# Swapping residues where an antibody meets a Lutibacter DUF1573 protein

The target is a DUF1573 domain-containing protein from Lutibacter, and the binder is an antibody Fv.

Target sequence: MKKNILFLLAIAFCTLSYSQNNQGILSFESETIDYGNIEQNADGNRYFVLTNTGNQPIIIEKIKSSCGCTVVSKPDKPILPNKTAKIKVNYATNRIGGFSKMITVYSNASEARKVVRIKGIVNSSKKNIASTTIK

Starting binder, heavy and light chains: VH: QVQLKESGPDLVQPSQTLSLTCTVSGFSLTKSLFHWVRQPPGKGLEWVGTLGIKIPPSYNSALKSRLSISRDTSKNQVFLKLSSLETEDTAMYYCTRSENLTVGDDEMDYWGQGTSVTVSS VL: DIQMTQTTSSLSASLGDRVTFSCRASQDIYKVLNWYQQKPDGTVKLLIFYADELASGVPSRFSGSGSGTDYSLTIANLEQEDFATYFCQQAFYVPKTFGSGTKLEIK

A model of the two together, with the target as the first chain:
Amino acid sequence: MKKNILFLLAIAFCTLSYSQNNQGILSFESETIDYGNIEQNADGNRYFVLTNTGNQPIIIEKIKSSCGCTVVSKPDKPILPNKTAKIKVNYATNRIGGFSKMITVYSNASEARKVVRIKGIVNSSKKNIASTTIK
Amino acid sequence: QVQLKESGPDLVQPSQTLSLTCTVSGFSLTKSLFHWVRQPPGKGLEWVGTLGIKIPPSYNSALKSRLSISRDTSKNQVFLKLSSLETEDTAMYYCTRSENLTVGDDEMDYWGQGTSVTVSS
Amino acid sequence: DIQMTQTTSSLSASLGDRVTFSCRASQDIYKVLNWYQQKPDGTVKLLIFYADELASGVPSRFSGSGSGTDYSLTIANLEQEDFATYFCQQAFYVPKTFGSGTKLEIK
């Protein structure tokens, strides 16, 4: 009985180690990009920077985004081990107010559905006269 | 100016350990991939291994059990160690690098001149 | 391991000719295919990467093409310095593998 348990644990340990060694890994420099406080119609373009820190190539299948956020460009080549790629996104900064949007990256990497996020606050383009005059 | 220069013994005996050094100048040792490639006399090129940046070295499966690739950033050097030498390890040994780390670019864009190694008793 | 096949071991051509080198992978390598030139003195130089992209400083008479398993290198207007051996390499899979090479001899 006890020998069978030890044997099963040894098999499970070997399979876990093998599985981890045969995957691409999406490692983002930052999983959240904070635009901070920006003016209405400011530049909404930002880049997610990622590196493949696994030992297998990564192919990005598709990228989905929430309403108001558009994926402008994504890697169209395999992301080989140690290689860095960028995902360009745009937020519609004509929308005043706070935002928090999700972007889902689908791939053959270890985390097949990787979620990253943008957030920020869009302020009115007319001057904040009350705020400025207090100073 | 990027430069790569291989150095080490030109004659070694079977069962010994080969130690080669690649001396590097003109670029960041910690932000490039380095490869060792060898060519037996009269034969084609064979990839030996790649020294990663954020992951462990990657080795040719035929050599993996005998192979170690490492770096010393204070000396601007990359190393190859190949143990339990056989006469089939006789080859010209090249160090090469890949600086462009963008997706789709895994090319060996700079090559050393190579160093000849003979494994003979 | 991915086998890279260059079936022609040598080619002969005259100066000014157009020559094409063939390379076949044993399975899809997703265009992660490089071409290298090895001169008789042993020096090696990158020519083409990602199947069809020209490396820095390489003359425009060199070009590459292909996808899937079938790839080629073309030299237009062959010049004296092009007398060398040409290797293809796949870098998608580990171990990275080279073809056996094709030697270009100028007649």
């Amino acid at each position: 009985m006890k020998k069978n348990i030890l044997f099963l644990l040894a098999i499970a340990f070997c399979t876990l180690s093998y599985s981890q060694n045969n995957q691409g890994i999406l490692s983002f420099e930052s999983e959240t990009i904070d635009y901070g406080n920006i003016e209405q119609n400011a530049d909404g373009n930002r880049y997610f920077v990622l590196t493949n820190t696994g030992n297998q190539p990564i192919i990005i299948e598709k990228i989905k985004s929430s309403c108001g956020c558009t994926v402008v460009s994504k890697p169209d080549k395999p992301i080989l081990p140690n290689k860095t790629a960028k995902i360009k996104v745009n937020y519609a900064t004509n929308r005043i107010g706070g935002f928090s949007k999700m972007i889902t990256v689908y791939s053959n990497a270890s985390e097949a559905r990787k979620v990253v996020r943008i957030k920020g606050i869009v302020n009115s383009s007319k001057k904040n006269i009350a705020s400025t005059t207090i100073k | 100016q990027v430069q790569l220069k291989e150095s080490g013994p030109d004659l070694v005996q079977p069962s010994q350990t080969l130690s080669l050094t690649c001396t590097v100048s003109g670029f960041s040792l910690t932000k490039s991939l380095f490869h060792w490639v060898r060519q037996p006399p009269g034969k084609g090129l064979e990839w030996v291994g790649t020294l990663g940046i954020k992951i462990p070295p990657s080795y040719n499966s035929a050599l993996k059990s005998r192979l170690s690739i490492s770096r010393d950033t204070s000396k601007n050097q990359v190393f190859l160690k190949l143990s339990s030498l056989e006469t089939e390890d006789t080859a010209m040994y090249y160090c090469t690098r890949s600086e462009n780390l963008t997706v789709g670019d895994d090319e060996m864009d700079y090559w050393g001149q190579g160093t000849s190694v003979t494994v003979s008793s | 391991d991915i086998q890279m096949t260059q079936t022609t071991s040598s080619l002969s051509a005259s100066l000014g000719d157009r020559v094409t080198f063939s390379c076949r992978a044993s399975q899809d390598i997703y265009k992660v295919l490089n071409w290298y030139q090895q001169k008789p003195d042993g020096t090696v130089k990158l020519l083409i990467f990602y199947a069809d992209e020209l490396a820095s400083g390489v003359p425009s008479r060199f070009s590459g093409s292909g996808s899937g398993t079938d790839y080629s290198l073309t030299i237009a207007n062959l010049e004296q310095e092009d007398f060398a051996t040409y290797f293809c390499q796949q870098a998608f899979y580990v171990p990275k593998t080279f073809g056996s090479g094709t030697k270009l001899e100028i007649k």

Every structure and effect described here comes from a structural model: likely, perhaps, but not verified by experiment. Residues are numbered sequentially along each chain, not by an antibody scheme.

## Heavy-chain T102N with light-chain Y50D

Thinking about T102N in CDR-H3 and Y50D in CDR-L2 for the binder. Are they worth making?

Result: Not for binding; no real change from the parent is predicted, so the parent stays. In the parent, light-chain Y50 lies against the target's K77, while light-chain E53 forms a salt bridge with that same lysine. D50 makes its own salt bridge to K77, but E53 loses its one. One acidic partner seems to replace the other, which may be why the mutant comes out level. On the heavy chain, N102 grazes K83 and T84 just as T102 did.

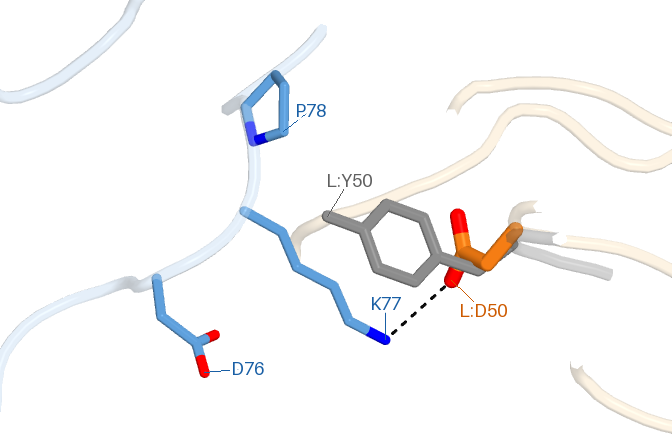
Light-chain Y50D beside target residues D76, K77 and P78, with the old side chain in gray, the new one in orange and the target in blue. Only one of the repeated predictions is pictured each time, with dashes for its possible hydrogen bonds; the discussion ignores those that don't recur across predictions.

## Heavy-chain L33P, I53V and L101D

Would L33P in CDR-H1, I53V in CDR-H2 and L101D in CDR-H3 damage the interface between this binder and the target?

Result: Yes, binding likely suffers, and by a large margin; the parent is kept. There, heavy-chain L33 rests on the target's N82, the backbone of I53 hydrogen-bonds to N82, and L101 pairs backbone to backbone with T84. In the mutant, the model can't place any of the three new residues with confidence. Proline's rigid ring may disturb CDR-H1, but the three swaps came together, so the blame can't be assigned.

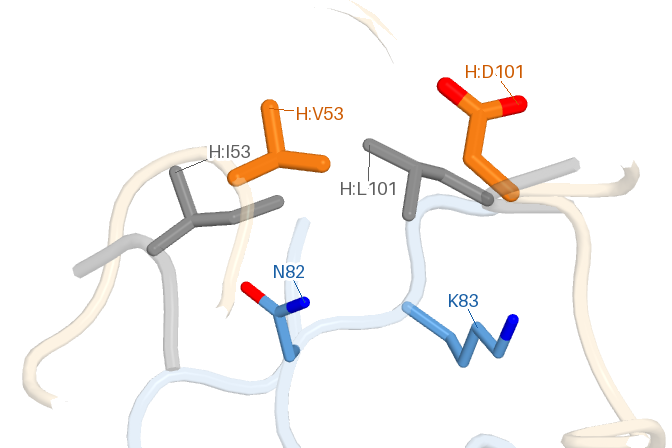
Heavy-chain I53V and L101D near target residues N82 and K83.

## Heavy-chain D105L with light-chain Y50S

True or false: D105L in CDR-H3 and Y50S in CDR-L2 together strengthen binding to the target.

Result: False; predicted binding is essentially unchanged, and the parent carries on. Heavy-chain D105 gives up a backbone hydrogen bond to the target's K83, and L105 instead lies against K77 and L80. Light-chain S50 trades tyrosine's packing on K77 for a hydrogen bond to it. Nearby, heavy-chain V103 loses its contacts with K77 and A85, and G104 its backbone pairing with P78. New contacts may roughly offset the lost ones.

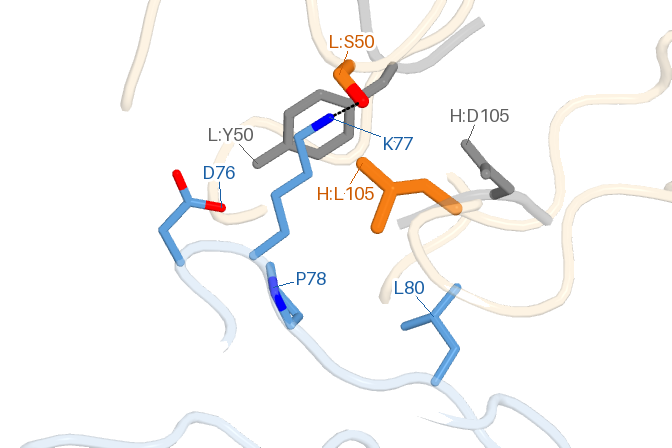
Heavy-chain D105L and light-chain Y50S around target residues D76, K77, P78 and L80.

## Light-chain A91Q

Does A91Q, in CDR-L3, reduce binding to the target?

Result: No, it is predicted to increase it. The mutant becomes the new parent, and because this swap was made alone, the gain belongs to it. The contacts don't explain why. Light-chain A91 only grazes the target's L80, and Q91 does no more than that. The one other recorded change is a loss, as heavy-chain D106 no longer packs against L80.

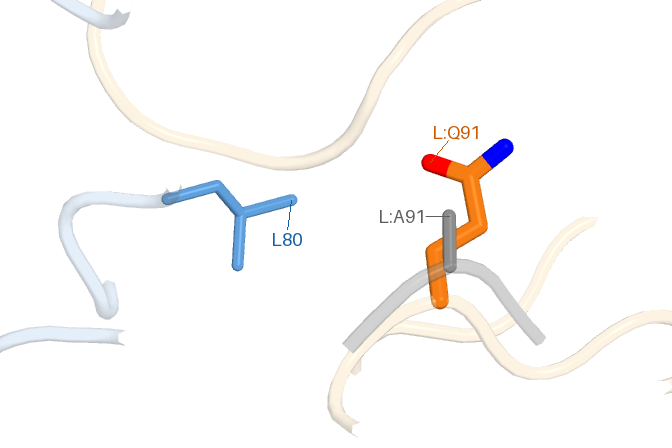
Light-chain A91Q next to target residue L80.

## Heavy-chain L33I with I55L

After L33I in CDR-H1 and I55L in CDR-H2, how well does this binder bind?

Result: Probably less well than before, so the parent, now carrying Q91, remains. Both swaps merely reshape a greasy side chain. Heavy-chain I33 still rests on the target's N82, and L55 keeps T53 and N82 but loses P81. The larger shifts are in CDR-H3, where L101 drops its backbone pairing with T84, and a backbone bond to K83 passes from N100 to E99. Losing the T84 pairing may account for the drop, though which swap causes it is unclear.

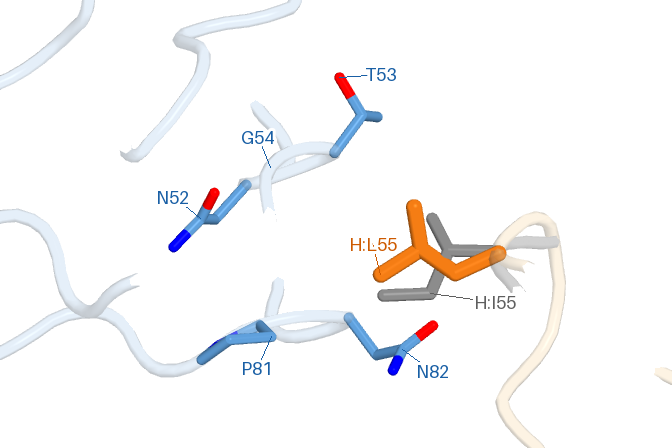
Heavy-chain I55L with target residues N52, T53, G54, P81 and N82.

## Heavy-chain S98D with V103Y

Tighter or looser binding after S98D and V103Y, both in CDR-H3?

Result: Tighter, by prediction, and both swaps are carried forward. Heavy-chain S98 has no steady contact with the target, whereas D98 forms a salt bridge with K83. V103 already packs on K77, I79 and A85; Y103 keeps those, adds P75, and reaches D76 with side-chain hydrogen bonds. Its backbone pairing with T84 survives. Heavy-chain E107 also takes over a salt bridge to K83 that D106 gives up. A new charge pair and tyrosine's polar hydroxyl plausibly both help, but their shares can't be separated.

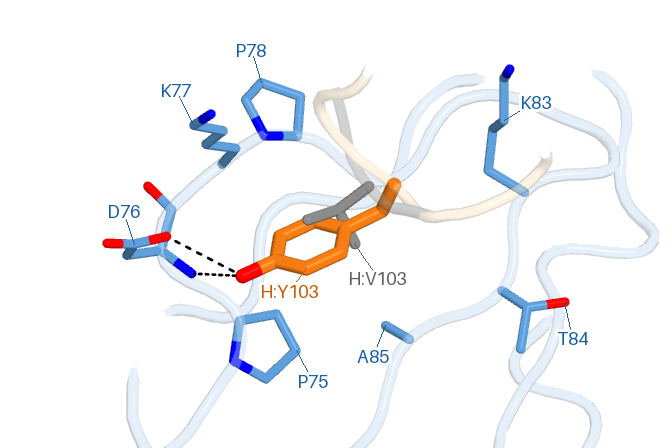
Heavy-chain V103Y among target residues P75, D76, K77, P78, K83, T84 and A85.

## Heavy-chain I55A with light-chain Y50Q and F92W

Thinking about I55A in CDR-H2, Y50Q in CDR-L2 and F92W in CDR-L3. Worth it?

Result: Probably not; binding is predicted to fall, and the parent holds its place. Heavy-chain A55 still touches the target's T53 and gains a backbone bond to N82, but its side chain no longer packs there. Light-chain Q50 leaves K77 and only brushes P78. W92 covers P57, I59 and P78, exactly as F92 did. Smaller or more polar side chains at heavy-chain 55 and light-chain 50 may cost some packing, though the three swaps can't be told apart.

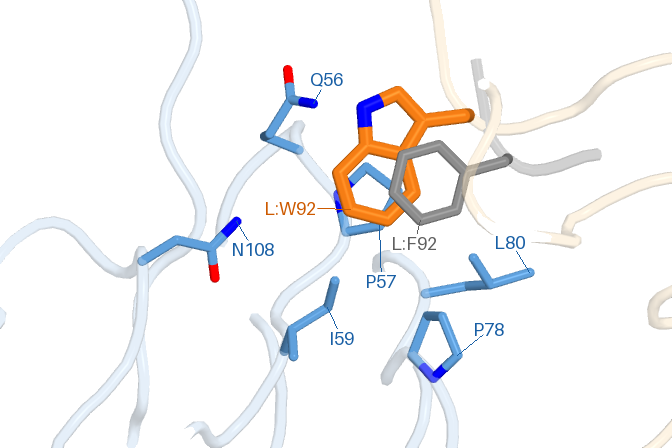
Light-chain F92W beside target residues Q56, P57, I59, P78, L80 and N108.

## Light-chain V94P

Would V94P, in CDR-L3, harm the interface between this binder and the target?

Result: No, binding likely holds at the parent's level, and the parent is retained. Light-chain V94 has no steady contact to lose, and P94 just skims the target's N55 and Q56. Its neighbors do shift: Y93 now packs on and hydrogen-bonds to Q56, and Y30 reaches P78. These extra contacts bring no predicted gain, perhaps because they lie at the edge of the interface.

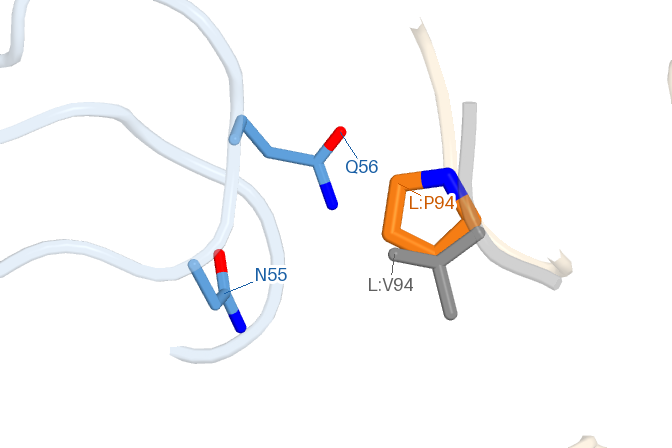
Light-chain V94P near target residues N55 and Q56.

## Heavy-chain K54I, I55L and D106P

True or false: K54I and I55L in CDR-H2, with D106P in CDR-H3, strengthen binding to the target.

Result: True, binding is predicted to improve, and all three swaps join the parent. Heavy-chain K54 has no steady contact, while I54 packs on the target's T53 and its backbone bonds to N82. L55 gives up T53 but packs on G54, P81 and N82, with a backbone bond to N82 as well. D106 was only grazing K83, and P106 touches nothing steadily. Trading a charged lysine for a greasy isoleucine may suit T53, but no single swap can claim the gain.

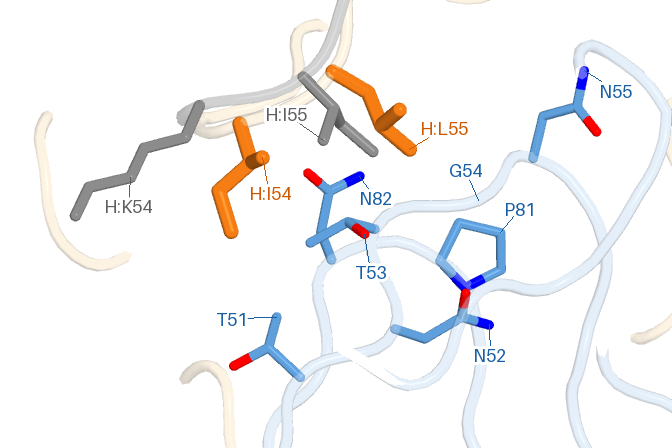
Heavy-chain K54I and I55L against target residues T51, N52, T53, G54, N55, P81 and N82.

## Heavy-chain L55K

Does L55K, in CDR-H2, reduce binding to the target?

Result: No, binding is predicted to hold, and the parent stays. That is notable, because heavy-chain K55 loses every steady contact L55 had with the target's G54, P81 and N82, and E107 loses its salt bridge with K83. In partial exchange, I53 and I54 now pack on N82. Those neighbors may make up for the missing leucine.

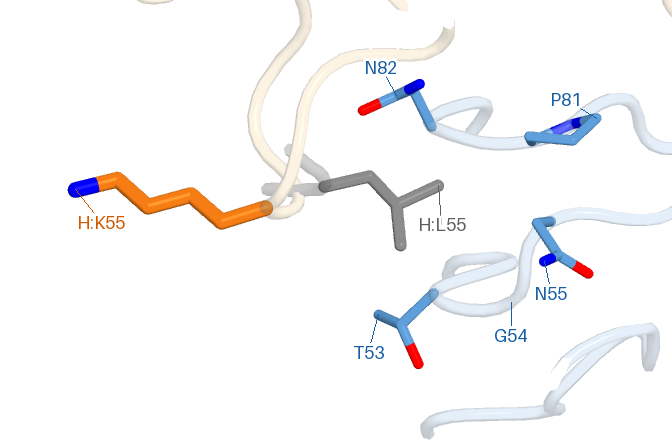
Heavy-chain L55K with target residues T53, G54, N55, P81 and N82.

## Heavy-chain D98L, T102A and Y103M

After D98L, T102A and Y103M, all in CDR-H3, how well does this binder bind?

Result: Probably less well than before; the parent is unchanged. Heavy-chain L98 packs on the target's K83 but can't form the salt bridge D98 made. M103 keeps the packing on P75, K77, I79 and A85 and the backbone pairing with T84, yet loses both hydrogen bonds to D76. A102 grazes the same residues as T102. The likeliest reason is the lost charge and hydroxyl, though the test doesn't separate them.

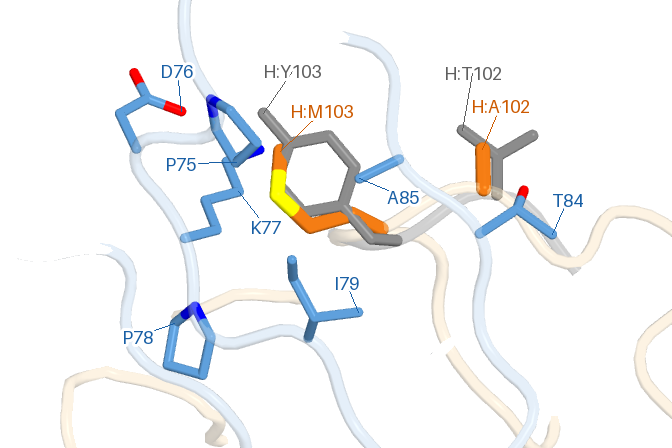
Heavy-chain T102A and Y103M around target residues P75, D76, K77, P78, I79, T84 and A85.

## Light-chain F92I

Tighter or looser binding after F92I, in CDR-L3?

Result: Neither, really; the prediction is level with the parent, which remains. Light-chain F92 lies across the target's P57, I59 and P78. I92 keeps both prolines but lets go of I59, while neighboring Y93 now packs on P57. Isoleucine is still greasy, which may be enough here without an aromatic ring.

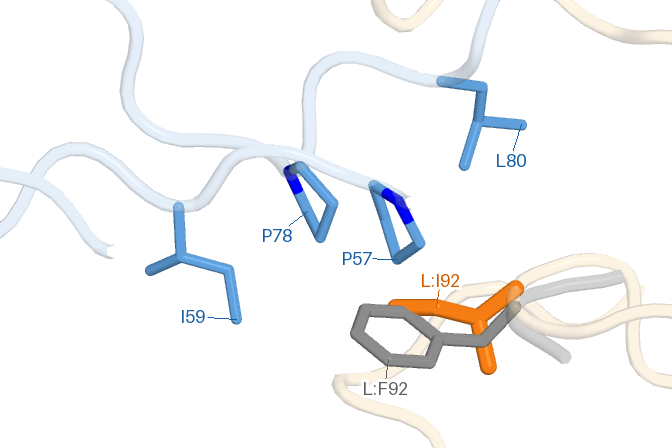
Light-chain F92I by target residues P57, I59, P78 and L80.

## Heavy-chain L33N, Y103W and E107Y

Thinking about L33N in CDR-H1, with Y103W and E107Y in CDR-H3. Worth it?

Result: Probably not; weaker binding is predicted, and the parent survives. Heavy-chain W103 keeps only P75, losing the target's K77, I79 and A85, the hydrogen bonds to D76 and the backbone pairing with T84. Y107 grazes K83, where E107 had a salt bridge, and N33 merely brushes N82 and K83. Tyrosine can't supply glutamate's charge, which may be part of the loss, but the three swaps share it.

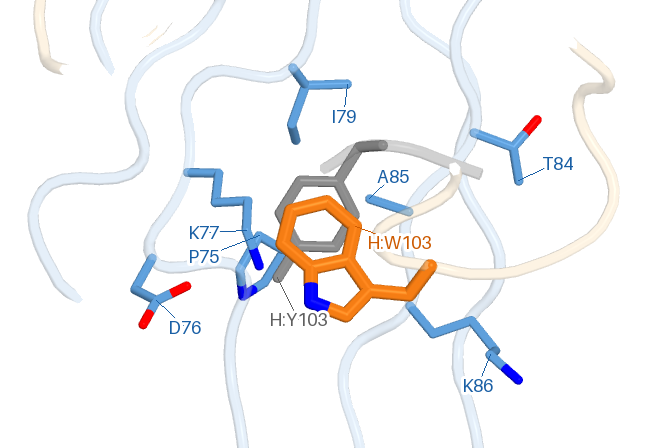
Heavy-chain Y103W with target residues P75, D76, K77, I79, T84, A85 and K86, the old binder laid onto the new pose.

## Light-chain E53S

Can E53S, in CDR-L2, be made without damaging the interface between this binder and the target?

Result: Yes, binding likely holds, though the swap brings no gain and the parent stays. Light-chain E53 has a salt bridge with the target's K77; S53 has no steady contact at all, and heavy-chain G104 also drops its backbone bond to K77. That lysine still has heavy-chain Y103 and light-chain Y50 packed on it, which may be why the salt bridge seems dispensable.

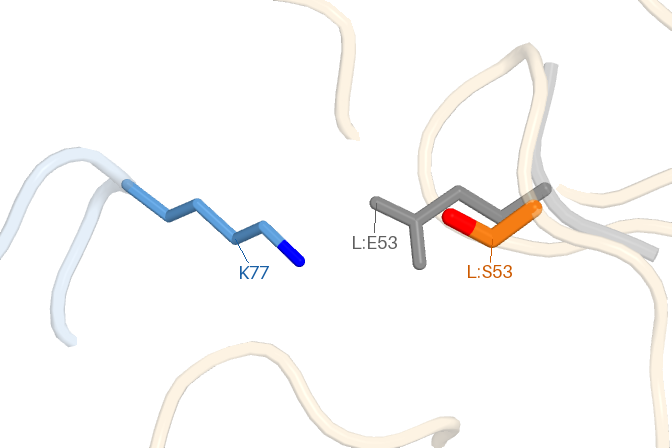
Light-chain E53S facing target residue K77.

## Heavy-chain G104F with light-chain F92H

True or false: G104F in CDR-H3 and F92H in CDR-L3 strengthen binding to the target.

Result: False; binding is predicted to get much weaker, and the parent is kept. Heavy-chain F104 packs on the target's K77 but loses the backbone bond G104 made to it, and I53 loses its backbone bond to N82. Light-chain H92 touches P57, I59 and P78, as F92 did. A bulky ring in place of glycine may disturb CDR-H3, but histidine's part can't be excluded.

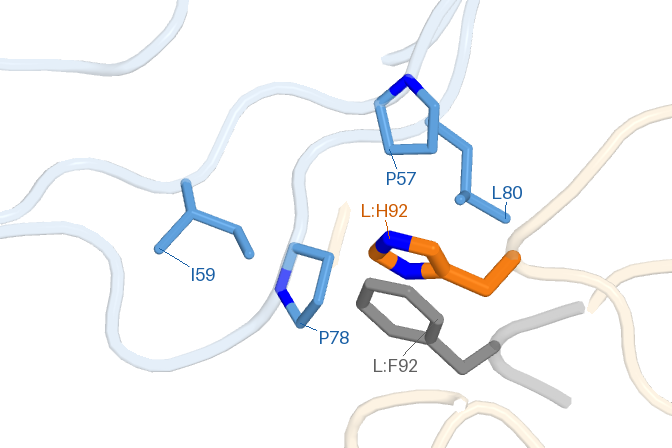
Light-chain F92H alongside target residues P57, I59, P78 and L80.

## Heavy-chain L33T with light-chain V32W and Y50L

Do L33T in CDR-H1, V32W in CDR-L1 and Y50L in CDR-L2 reduce binding to the target?

Result: Yes, by a large margin in the prediction, so the parent stands. Heavy-chain T33 only brushes the target's N82, and the backbones of I53 and I54 both lose their bonds to it. Light-chain W32 moves from P78 to L80, while L50 still packs on K77. Tryptophan's bulk may force a shift, but the swaps weren't tested apart.

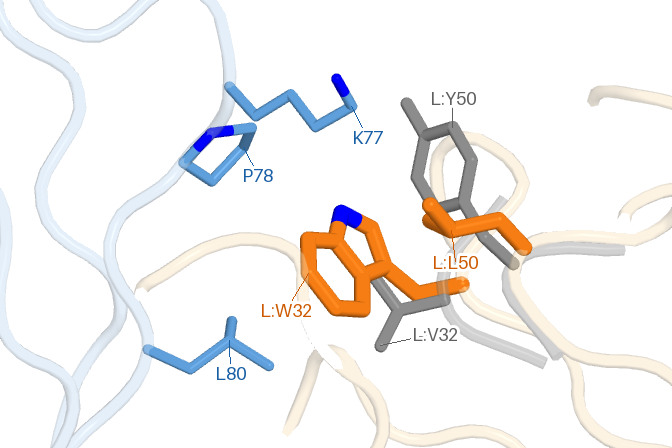
Light-chain V32W and Y50L near target residues K77, P78 and L80, the old binder laid onto the new pose.

## Heavy-chain I54N with light-chain Y50Q

After I54N in CDR-H2 and Y50Q in CDR-L2, how well does this binder bind?

Result: Probably about as well as before, and the parent is not replaced. Heavy-chain N54 loses its packing on the target's T53 and its backbone bond to N82, and L55 keeps only its packing on N82. Light-chain Q50 still lies against K77. The contacts alone would suggest a loss, so they don't explain why binding is predicted to hold.

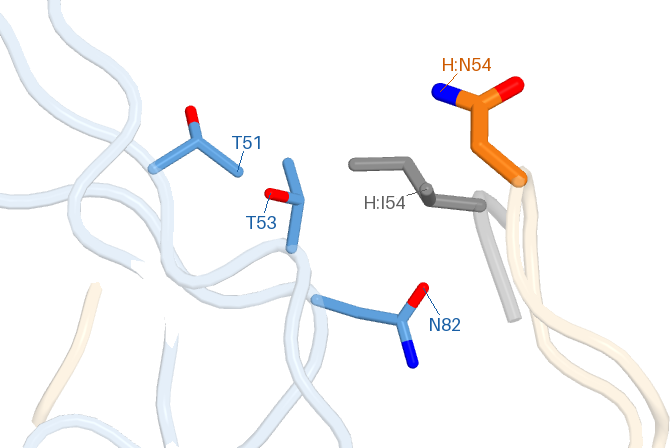
Heavy-chain I54N beside target residues T51, T53 and N82.

## The final design

The best design is the parent from that last comparison. It differs from the start by light-chain A91Q and heavy-chain K54I, I55L, S98D, V103Y and D106P, and is predicted to bind far better.

Final binder, heavy and light chains: VH: QVQLKESGPDLVQPSQTLSLTCTVSGFSLTKSLFHWVRQPPGKGLEWVGTLGIILPPSYNSALKSRLSISRDTSKNQVFLKLSSLETEDTAMYYCTRDENLTYGDPEMDYWGQGTSVTVSS VL: DIQMTQTTSSLSASLGDRVTFSCRASQDIYKVLNWYQQKPDGTVKLLIFYADELASGVPSRFSGSGSGTDYSLTIANLEQEDFATYFCQQQFYVPKTFGSGTKLEIK

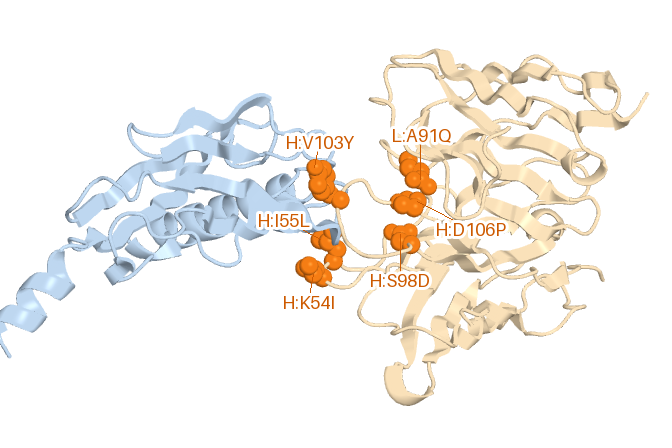
The whole final complex, with the target in pale blue, the binder in pale orange and the side chains that differ from the start as orange spheres.

## What this target wants from a binder

The predictions favor a CDR-H3 that brings negative charge to the target's K83 and a tyrosine to the stretch from P75 to A85. Heavy-chain D98 and Y103 arrive together with a gain, and the mutants that replace Y103 with methionine or tryptophan fall back, though always alongside other swaps. E107 adds a second acidic partner for K83, but its salt bridge can vanish without a predicted loss, as L55K shows.

Heavy-chain L33 is best left as leucine: every mutant that changes it does worse, though never on its own. The backbone contacts of I53 with N82 and of L101 with T84 also look worth protecting. Proline at 33, aspartate at 101 and phenylalanine at 104 all appear in mutants with large predicted losses, so they are sensible things to avoid.

Heavy-chain 54 and 55 are more forgiving. Greasy residues there are part of an improved design, yet lysine at 55 alone, or asparagine at 54 with a light-chain swap, costs nothing in the predictions.

On the light chain, position 92 needs a greasy side chain over P57 and P78, and isoleucine serves as well as phenylalanine. Positions 50 and 53 tolerate change, so more charge aimed at K77 is a poor place to look for gains. V32 is safer kept small, with the caution that tryptophan was tried only in company. Glutamine at 91 is the clearest single gain, and the one the contacts explain least.